Client: My target is Sjogrens syndrome scleroderma autoantigen 1 from the TACK group, possibly just one domain: MRIFVSREKDEAIRMKRMVDLLRSGATMLADVCPICNSPLFKLKSGEIFCPGCEKRVIFVKEGEDITKITQIQAISELTSTASQKIMELTNMAKFESDLDRLYEIGRCVLTWLEIFERVRKMQA

My starting binder is this nanobody: QVQLQESGGGLVQPGGSLRLSCAASGSTSNINAMGWYRQVPGKERELVATIFRRDYPFFADSARGRFTISRGNAKNTVYLQMNNLKPEDTAVYYCWSLESTGSIEETWGQGTQVTVSS

Structure prediction before any mutation:
Amino acid sequence: MRIFVSREKDEAIRMKRMVDLLRSGATMLADVCPICNSPLFKLKSGEIFCPGCEKRVIFVKEGEDITKITQIQAISELTSTASQKIMELTNMAKFESDLDRLYEIGRCVLTWLEIFERVRKMQA
Amino acid sequence: QVQLQESGGGLVQPGGSLRLSCAASGSTSNINAMGWYRQVPGKERELVATIFRRDYPFFADSARGRFTISRGNAKNTVYLQMNNLKPEDTAVYYCWSLESTGSIEETWGQGTQVTVSS
């Protein structure tokens, strides 16, 4: 099921965030977010922030900030996928009575649990 | 110091169009954003459209699809093209700019009346 969010409301909200960032003394960078294409802002604290994704960017060398944003987004998406696959596999196991199939489901669960733990540690 | 001069307001019938202009002068190299607010009597000014550095335009929900914001060739003039105007668009329209010179400053134009008469 797709949650509908009006594009006009999202744009108006981003506009207000960008204005507020400038009012607070943030600097609009030439770089854009590779995920949502919003202009990036350097805060007074030195942190880089994406007003479209609403995420702080970990400081790295110039240019690497863009790569880090992409990595953070990819890790976040993988975490969500792993959680979803674990739930799906658990439900499959609940209704499965063939022992060979149960074994294979169990192996998949272990694989996704390992993925989930690794990406969760990366987000901490 | 930035000074803003608006023009282009007036009376128009519903469904009509107007083009507002805002000319900035003074220390324009420090402008980070320019845009338009509007104010209906008795209400607070509301942001209508903003154009940021590198010509990124953004719009309020009420303006999207009907209005366009752009810069002139010299980058010191901002235009608000308003199409398919409705009576609820009647307001005083203010050009606005946000500057960084050593502190954060905001500059407002005097305002131009837009009246959409049914």
């Amino acid at each position: 099921m797709r949650i509908f969010v009006s594009r006009e409301k999202d744009e108006a909200i981003r506009m207000k965030r960008m204005v507020d960032l400038l009012r607070s003394g943030a600097t609009m960078l030439a770089d854009v977010c590779p995920i949502c294409n919003s202009p990036l802002f350097k805060l007074k604290s030195g942190e880089i922030f994406c007003p479209g994704c609403e995420k702080r960017v970990i400081f790295v060398k110039e240019g690497e900030d863009i790569t880090k944003i992409t990595q953070i987004q990819a890790i976040s998406e993988l975490t969500s996928t792993a959680s979803q696959k674990i739930m799906e596999l658990t439900n499959m196991a609940k209704f499965e009575s063939d022992l060979d199939r149960l074994y294979e489901i169990g192996r998949c669960v272990l694989t996704w649990l390992e993925i989930f733990e690794r990406v969760r540690k990366m987000q901490a | 110091q930035v000074q803003l001069q608006e023009s282009g307001g007036g009376l128009v019938q519903p469904g009509g169009s107007l083009r507002l202009s805002c000319a900035a002068s003074g220390s324009t190299s420090n402008i980070n954003a320019m845009g338009w607010y509007r104010q209906v009597p008795g209400k607070e000014r509301e942001l209508v459209a903003t154009i940021f550095r590198r010509d990124y335009p953004f719009f309020a929900d009420s303006a999207r699809g009907r209005f366009t914001i752009s810069r002139g060739n010299a980058k010191n003039t901002v235009y608000l093209q308003m199409n398919n105007l409705k009576p609820e668009d009647t307001a005083v329209y203010y050009c606005w700019s946000l500057e960084s010179t050593g502190s954060i400053e905001e500059t407002w134009g005097q305002g131009t009346q837009v009246t959409v008469s049914s």

Where does it sit?

Consultant: Along a helical stretch of the target, where hydrophobic M15, M18, V19 and L22 lie between charged E11 and R23, and against loop residues including G25, M28 and A30. All three of the binder's CDR loops take part, along with some framework. The structures and binding outcomes here are computational estimates, and none has been measured. Numbering is sequential along each chain and follows no antibody scheme.

Client: In the first trial, the binder differs only by T50L. How does its affinity compare?

Consultant: It is predicted to be far lower. T50, in CDR2, rests against target M15, and with leucine the binder cannot be placed reliably. Leucine ordinarily suits a methionine neighbour, so the trouble may be a lack of room.

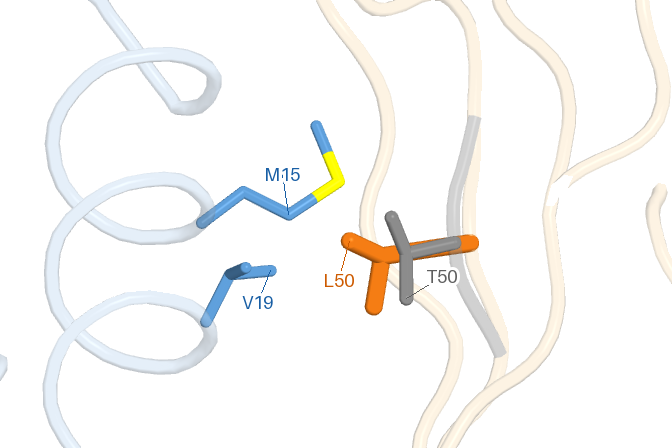
T50L beside target M15 and V19, with the old side chain gray, the new one orange and target residues blue. Dashes in these pictures mark polar contacts in a single prediction; the text goes by what most predictions agree on, which may be fewer bonds.

Client: Does the binder attach better after F52D?

Consultant: No, it is expected to attach far less well. The CDR2 ring of F52 lies against target M18, V19, L22 and M28. Aspartate yields no dependable complex, probably because it would bury a charge in that oily patch.

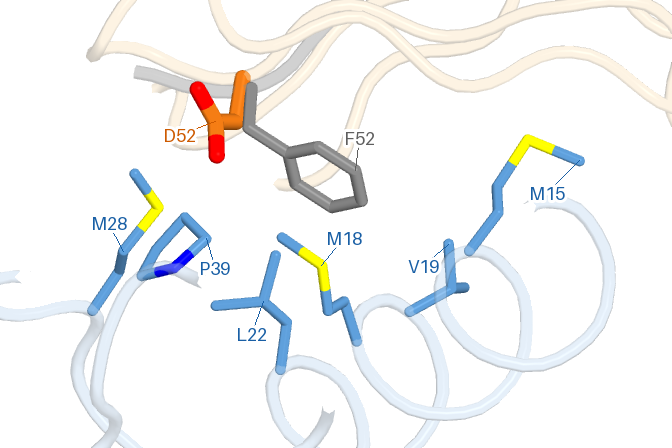
F52D laid onto the earlier design's pose, near target M18, V19, L22 and M28.

Client: Is W96F an upgrade or a downgrade?

Consultant: A large predicted downgrade. W96, in CDR3, covers target V19, while the variant's position is uncertain. Phenylalanine is still aromatic, but its smaller ring may leave the space underfilled.

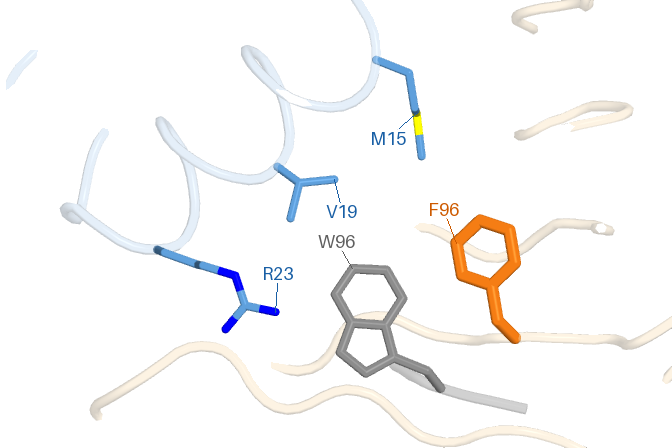
W96F with target M15, V19 and R23.

Client: How does F52P alter the interaction?

Consultant: The modelled interaction is greatly diminished, and no clear binding arrangement emerges. Proline probably cannot reach across the target's hydrophobic patch as the aromatic ring does, and it may also distort CDR2.

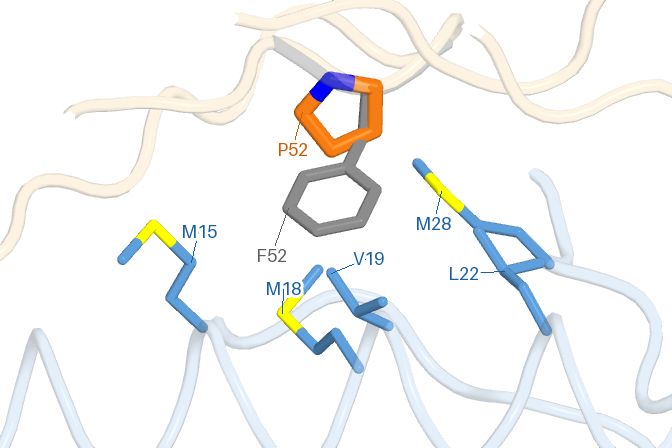
F52P overlaid on the earlier design's pose, with target M18, V19, L22 and M28.

Client: Is R54K going to bind worse?

Consultant: Yes, worse by prediction. R54, in CDR2, leans on A30 in the target's loop, and lysine leaves the binder's placement in doubt. Both are positive, so arginine's length or flat tip may matter beyond its charge.

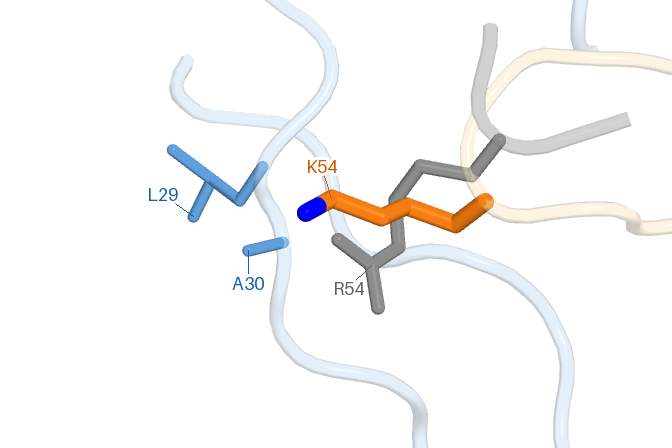
R54K next to target L29 and A30.

Client: Suppose the only mutation is I104E. What happens to affinity?

Consultant: Computed affinity falls steeply. I104, in CDR3, lies against target R23 and G25. Glutamate could in principle pair with that arginine, yet no convincing complex forms. The spot may need nonpolar packing, especially as binder E106 already supplies an opposing charge.

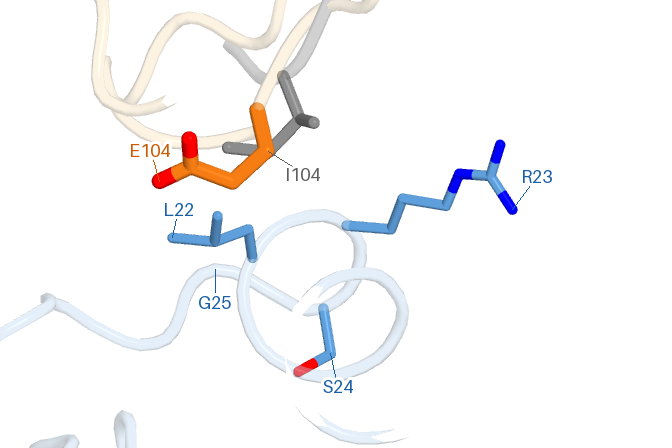
I104E alongside target L22, R23, S24 and G25.

Client: After L98I, does the binder attach better?

Consultant: Yes, it is predicted to attach better, and L98I is carried forward in the best design so far. This CDR3 residue meets target L22 and R23 both before and after, so the contacts do not explain the gain. Branching closer to the backbone may fit more snugly or steady the loop.

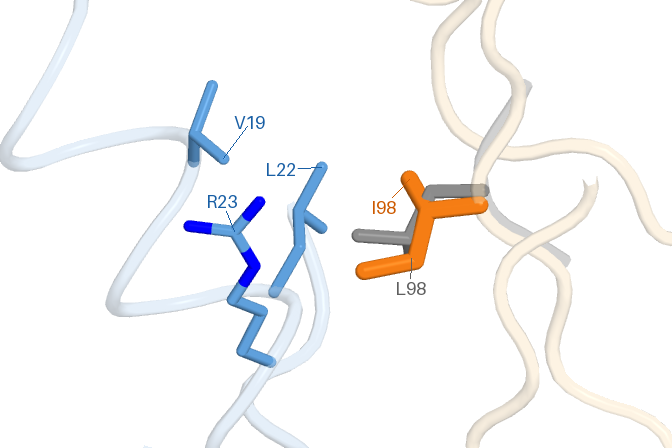
L98I facing target V19, L22 and R23.

Client: On that design, is N32G an upgrade or a downgrade?

Consultant: A severe downgrade in predicted binding. N32, in CDR1, touches target L22, and the glycine variant has no trustworthy placement. Removing the side chain may both cost that packing and loosen the loop.

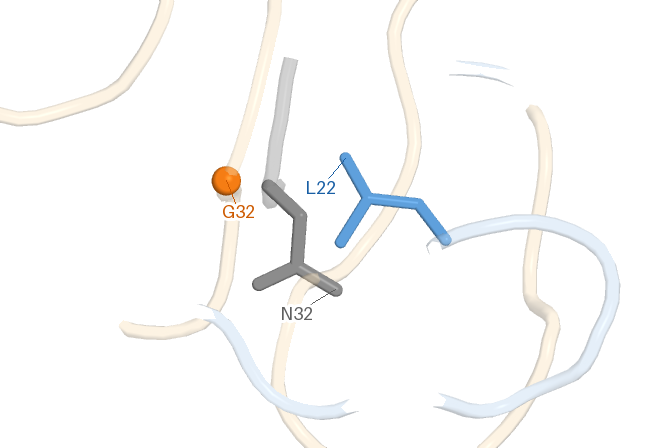
N32G near target L22.

Client: What does I104W do to the interaction?

Consultant: It diminishes it in the prediction. Tryptophan stays against target G25 and adds a hydrogen bond to its backbone, but gives up isoleucine's packing against target R23. The new bond apparently does not make up for that loss.

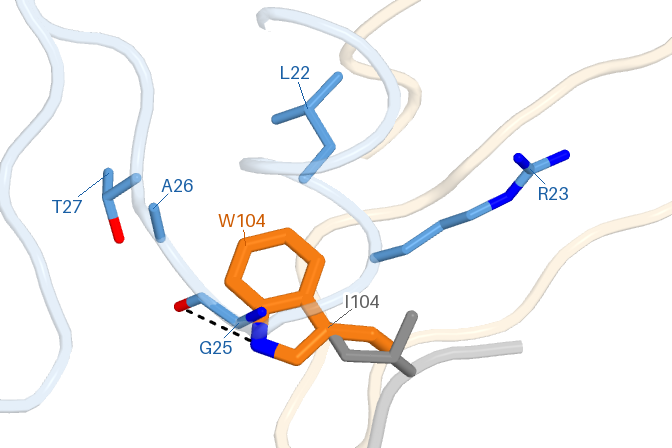
I104W with target L22, R23, G25, A26 and T27.

Client: Will T50K bind worse?

Consultant: Yes, it is expected to bind far worse. Where threonine sits against target M15, lysine gives no reliable complex. It adds a charge beside a nonpolar surface, but since uncharged leucine also fares badly, size is a plausible shared cause.

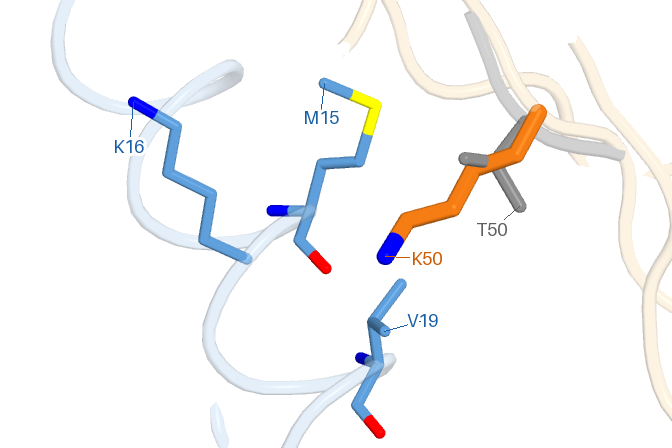
T50K laid onto the earlier design's pose, beside target M15, K16 and V19.

Client: Imagine the best design so far with only F59I added. How does affinity compare?

Consultant: Predicted affinity is roughly unchanged, and the mutation is not kept. In this design, CDR2's F59 only grazes target E11, A12 and M15. Isoleucine just brushes M15, and binder R53 loses contact with target M28. The ring seems to contribute little directly.

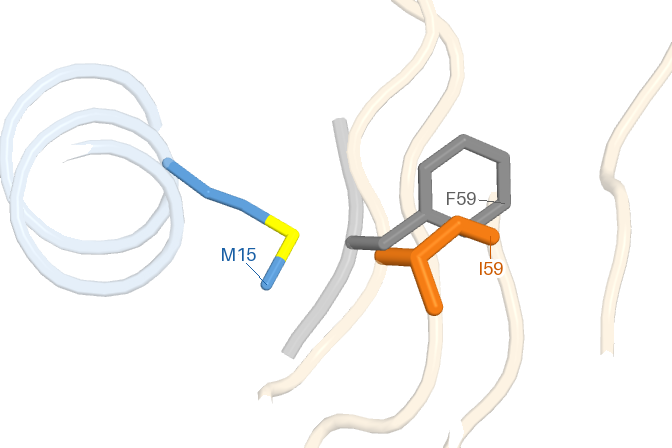
F59I beside target M15.

Client: Does F58V make the binder attach better?

Consultant: No, it is modelled to attach about as before, so it is not adopted. F58, in CDR2, spans target E11, R14, M15 and M18, while valine retains E11 and M15. Meanwhile binder Y56 leaves target M28, settles against M18 and hydrogen-bonds to R14, which may offset the losses.

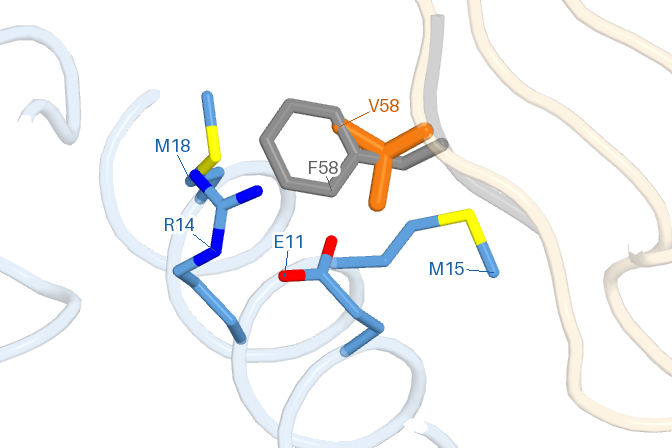
F58V among target E11, R14, M15 and M18.

Client: Is F52V a step up or down?

Consultant: A long step down for predicted binding, with no well-defined complex. Valine is hydrophobic, but probably too short to bridge target M18, V19, L22 and M28 as phenylalanine does.

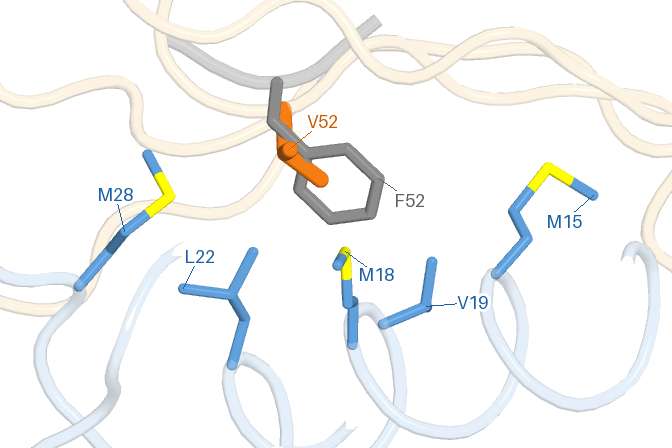
F52V with target M15, M18, V19, L22 and M28.

Client: How does F52L change the interaction?

Consultant: The computed interaction is much weaker. Leucine comes closer to phenylalanine in size, yet the binder again lacks a credible position. This suggests that the target's patch needs a broad, flat ring as well as hydrophobicity.

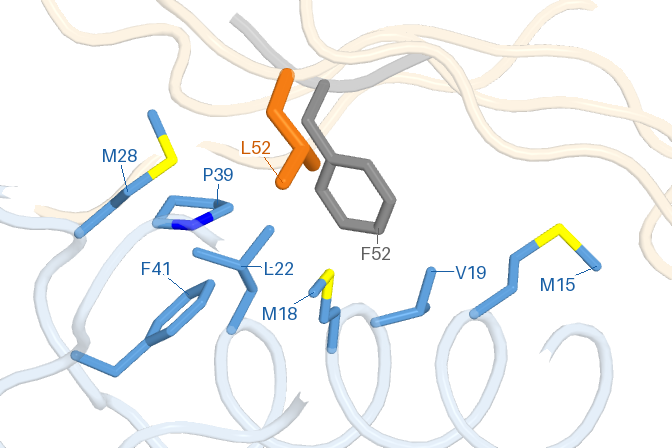
F52L amid target residues including M18, L22, M28, P39 and F41.

Client: Is R54T going to bind worse?

Consultant: Yes, the prediction is for weaker binding. Threonine touches target M28 instead of A30, while binder F52 loses target V19 and binder Y56 loses target M28. Taken with the lysine trial, this suggests that arginine helps seat CDR2 as a whole.

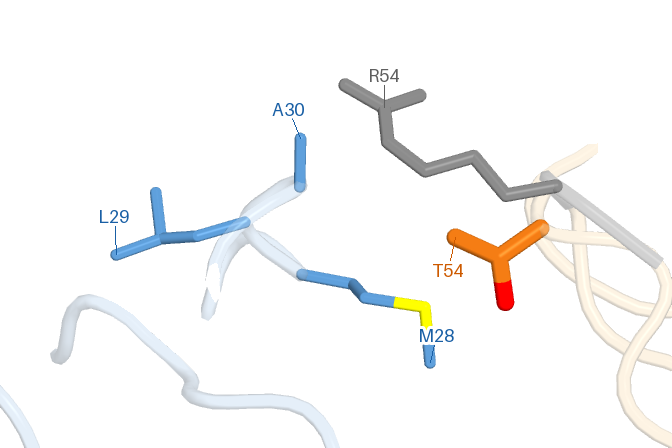
R54T by target M28, L29 and A30.

Client: With F52G as the only difference, how does affinity compare?

Consultant: Expected affinity is much lower, and the binding arrangement is unresolved. Glycine has no side chain to replace the ring, so it probably leaves a gap over the target's hydrophobic patch.

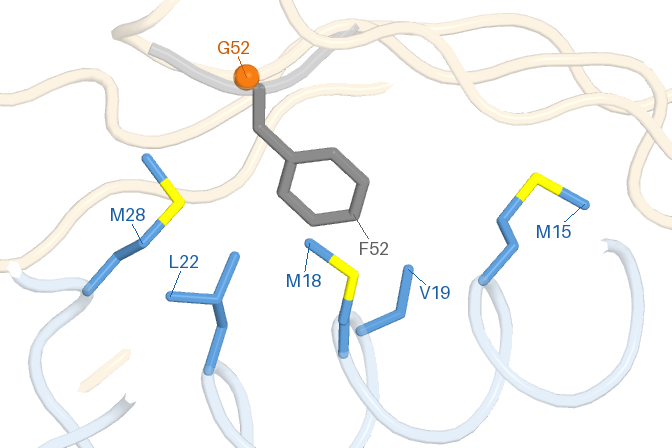
F52G superimposed on the earlier design's pose, with target M18, V19, L22 and M28.

Client: Does the binder attach better with F58A?

Consultant: Yes, tighter attachment is predicted, and F58A joins L98I in the best design so far. Alanine keeps the contact with target M15 and gives up E11, R14 and M18. Binder Y56 picks up target M18, while binder R53 loses target M28. Removing the ring may let CDR2 settle more comfortably. Y56 also keeps its contact with target M28, which could explain why alanine helps where valine does not.

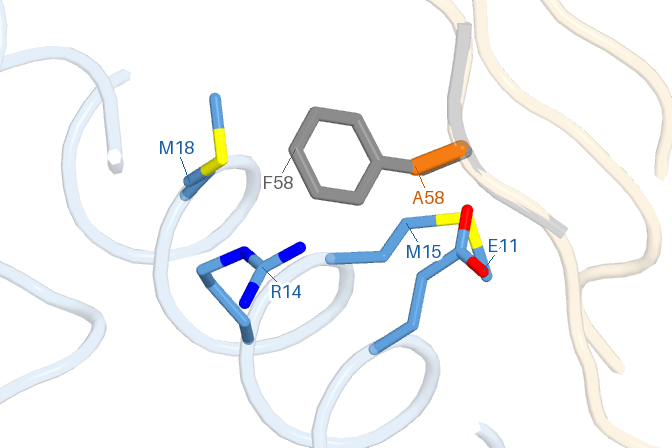
F58A opposite target E11, R14, M15 and M18.

Client: On top of that, is I104G an upgrade or a downgrade?

Consultant: A predicted downgrade, so isoleucine stays. Its packing against target R23 and G25 gives way to glancing contact with L22 and R23. Glycine presumably lacks the bulk to cover this edge of the site.

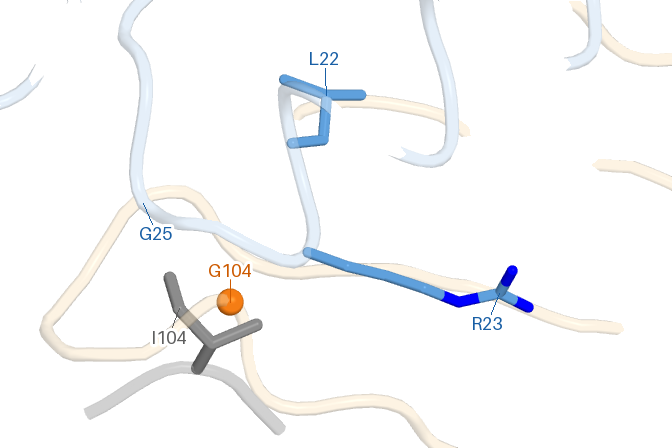
I104G near target L22, R23 and G25.

Client: Which design is best overall?

Consultant: The one carrying L98I and F58A. It is predicted to bind far better than the start, though confidence in its modelled interface is moderate.

Its sequence is: QVQLQESGGGLVQPGGSLRLSCAASGSTSNINAMGWYRQVPGKERELVATIFRRDYPAFADSARGRFTISRGNAKNTVYLQMNNLKPEDTAVYYCWSIESTGSIEETWGQGTQVTVSS

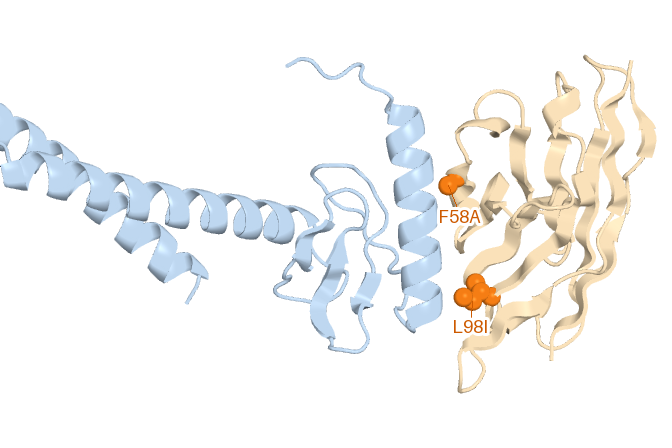
The whole final complex, with the target pale blue, the binder pale orange and the side chains changed by L98I and F58A as orange spheres.

Client: What does this target want from a binder?

Consultant: The predictions favor closely fitted cover for its hydrophobic helix face. At the centre is the aromatic ring of binder F52, on target M18, V19, L22 and M28, where every replacement tried does far worse. Around it, they favor the binder's compact T50 against target M15, its large W96 against target V19, and its N32 against target L22. Isoleucines at binder positions 98 and 104 suit the surface around target R23, and arginine at 54 suits the target's loop at A30. At binder position 58, alanine does best of those tried despite touching less of the target, while 59 tolerates isoleucine.

Polar contacts flank this core. Binder R64 and E106 form salt bridges with target E11 and R23, respectively, and binder Y37 and D61 hydrogen-bond to target R23 and the K9 backbone, although no trial tests their importance.

The predictions argue against putting a charge at binder positions 50, 52 or 104, enlarging 50, shrinking the rings at 52 or 96, or reducing 32 or 104 to glycine. They also disfavor trading the packing at 104 for a bulkier side chain, even one that adds a hydrogen bond.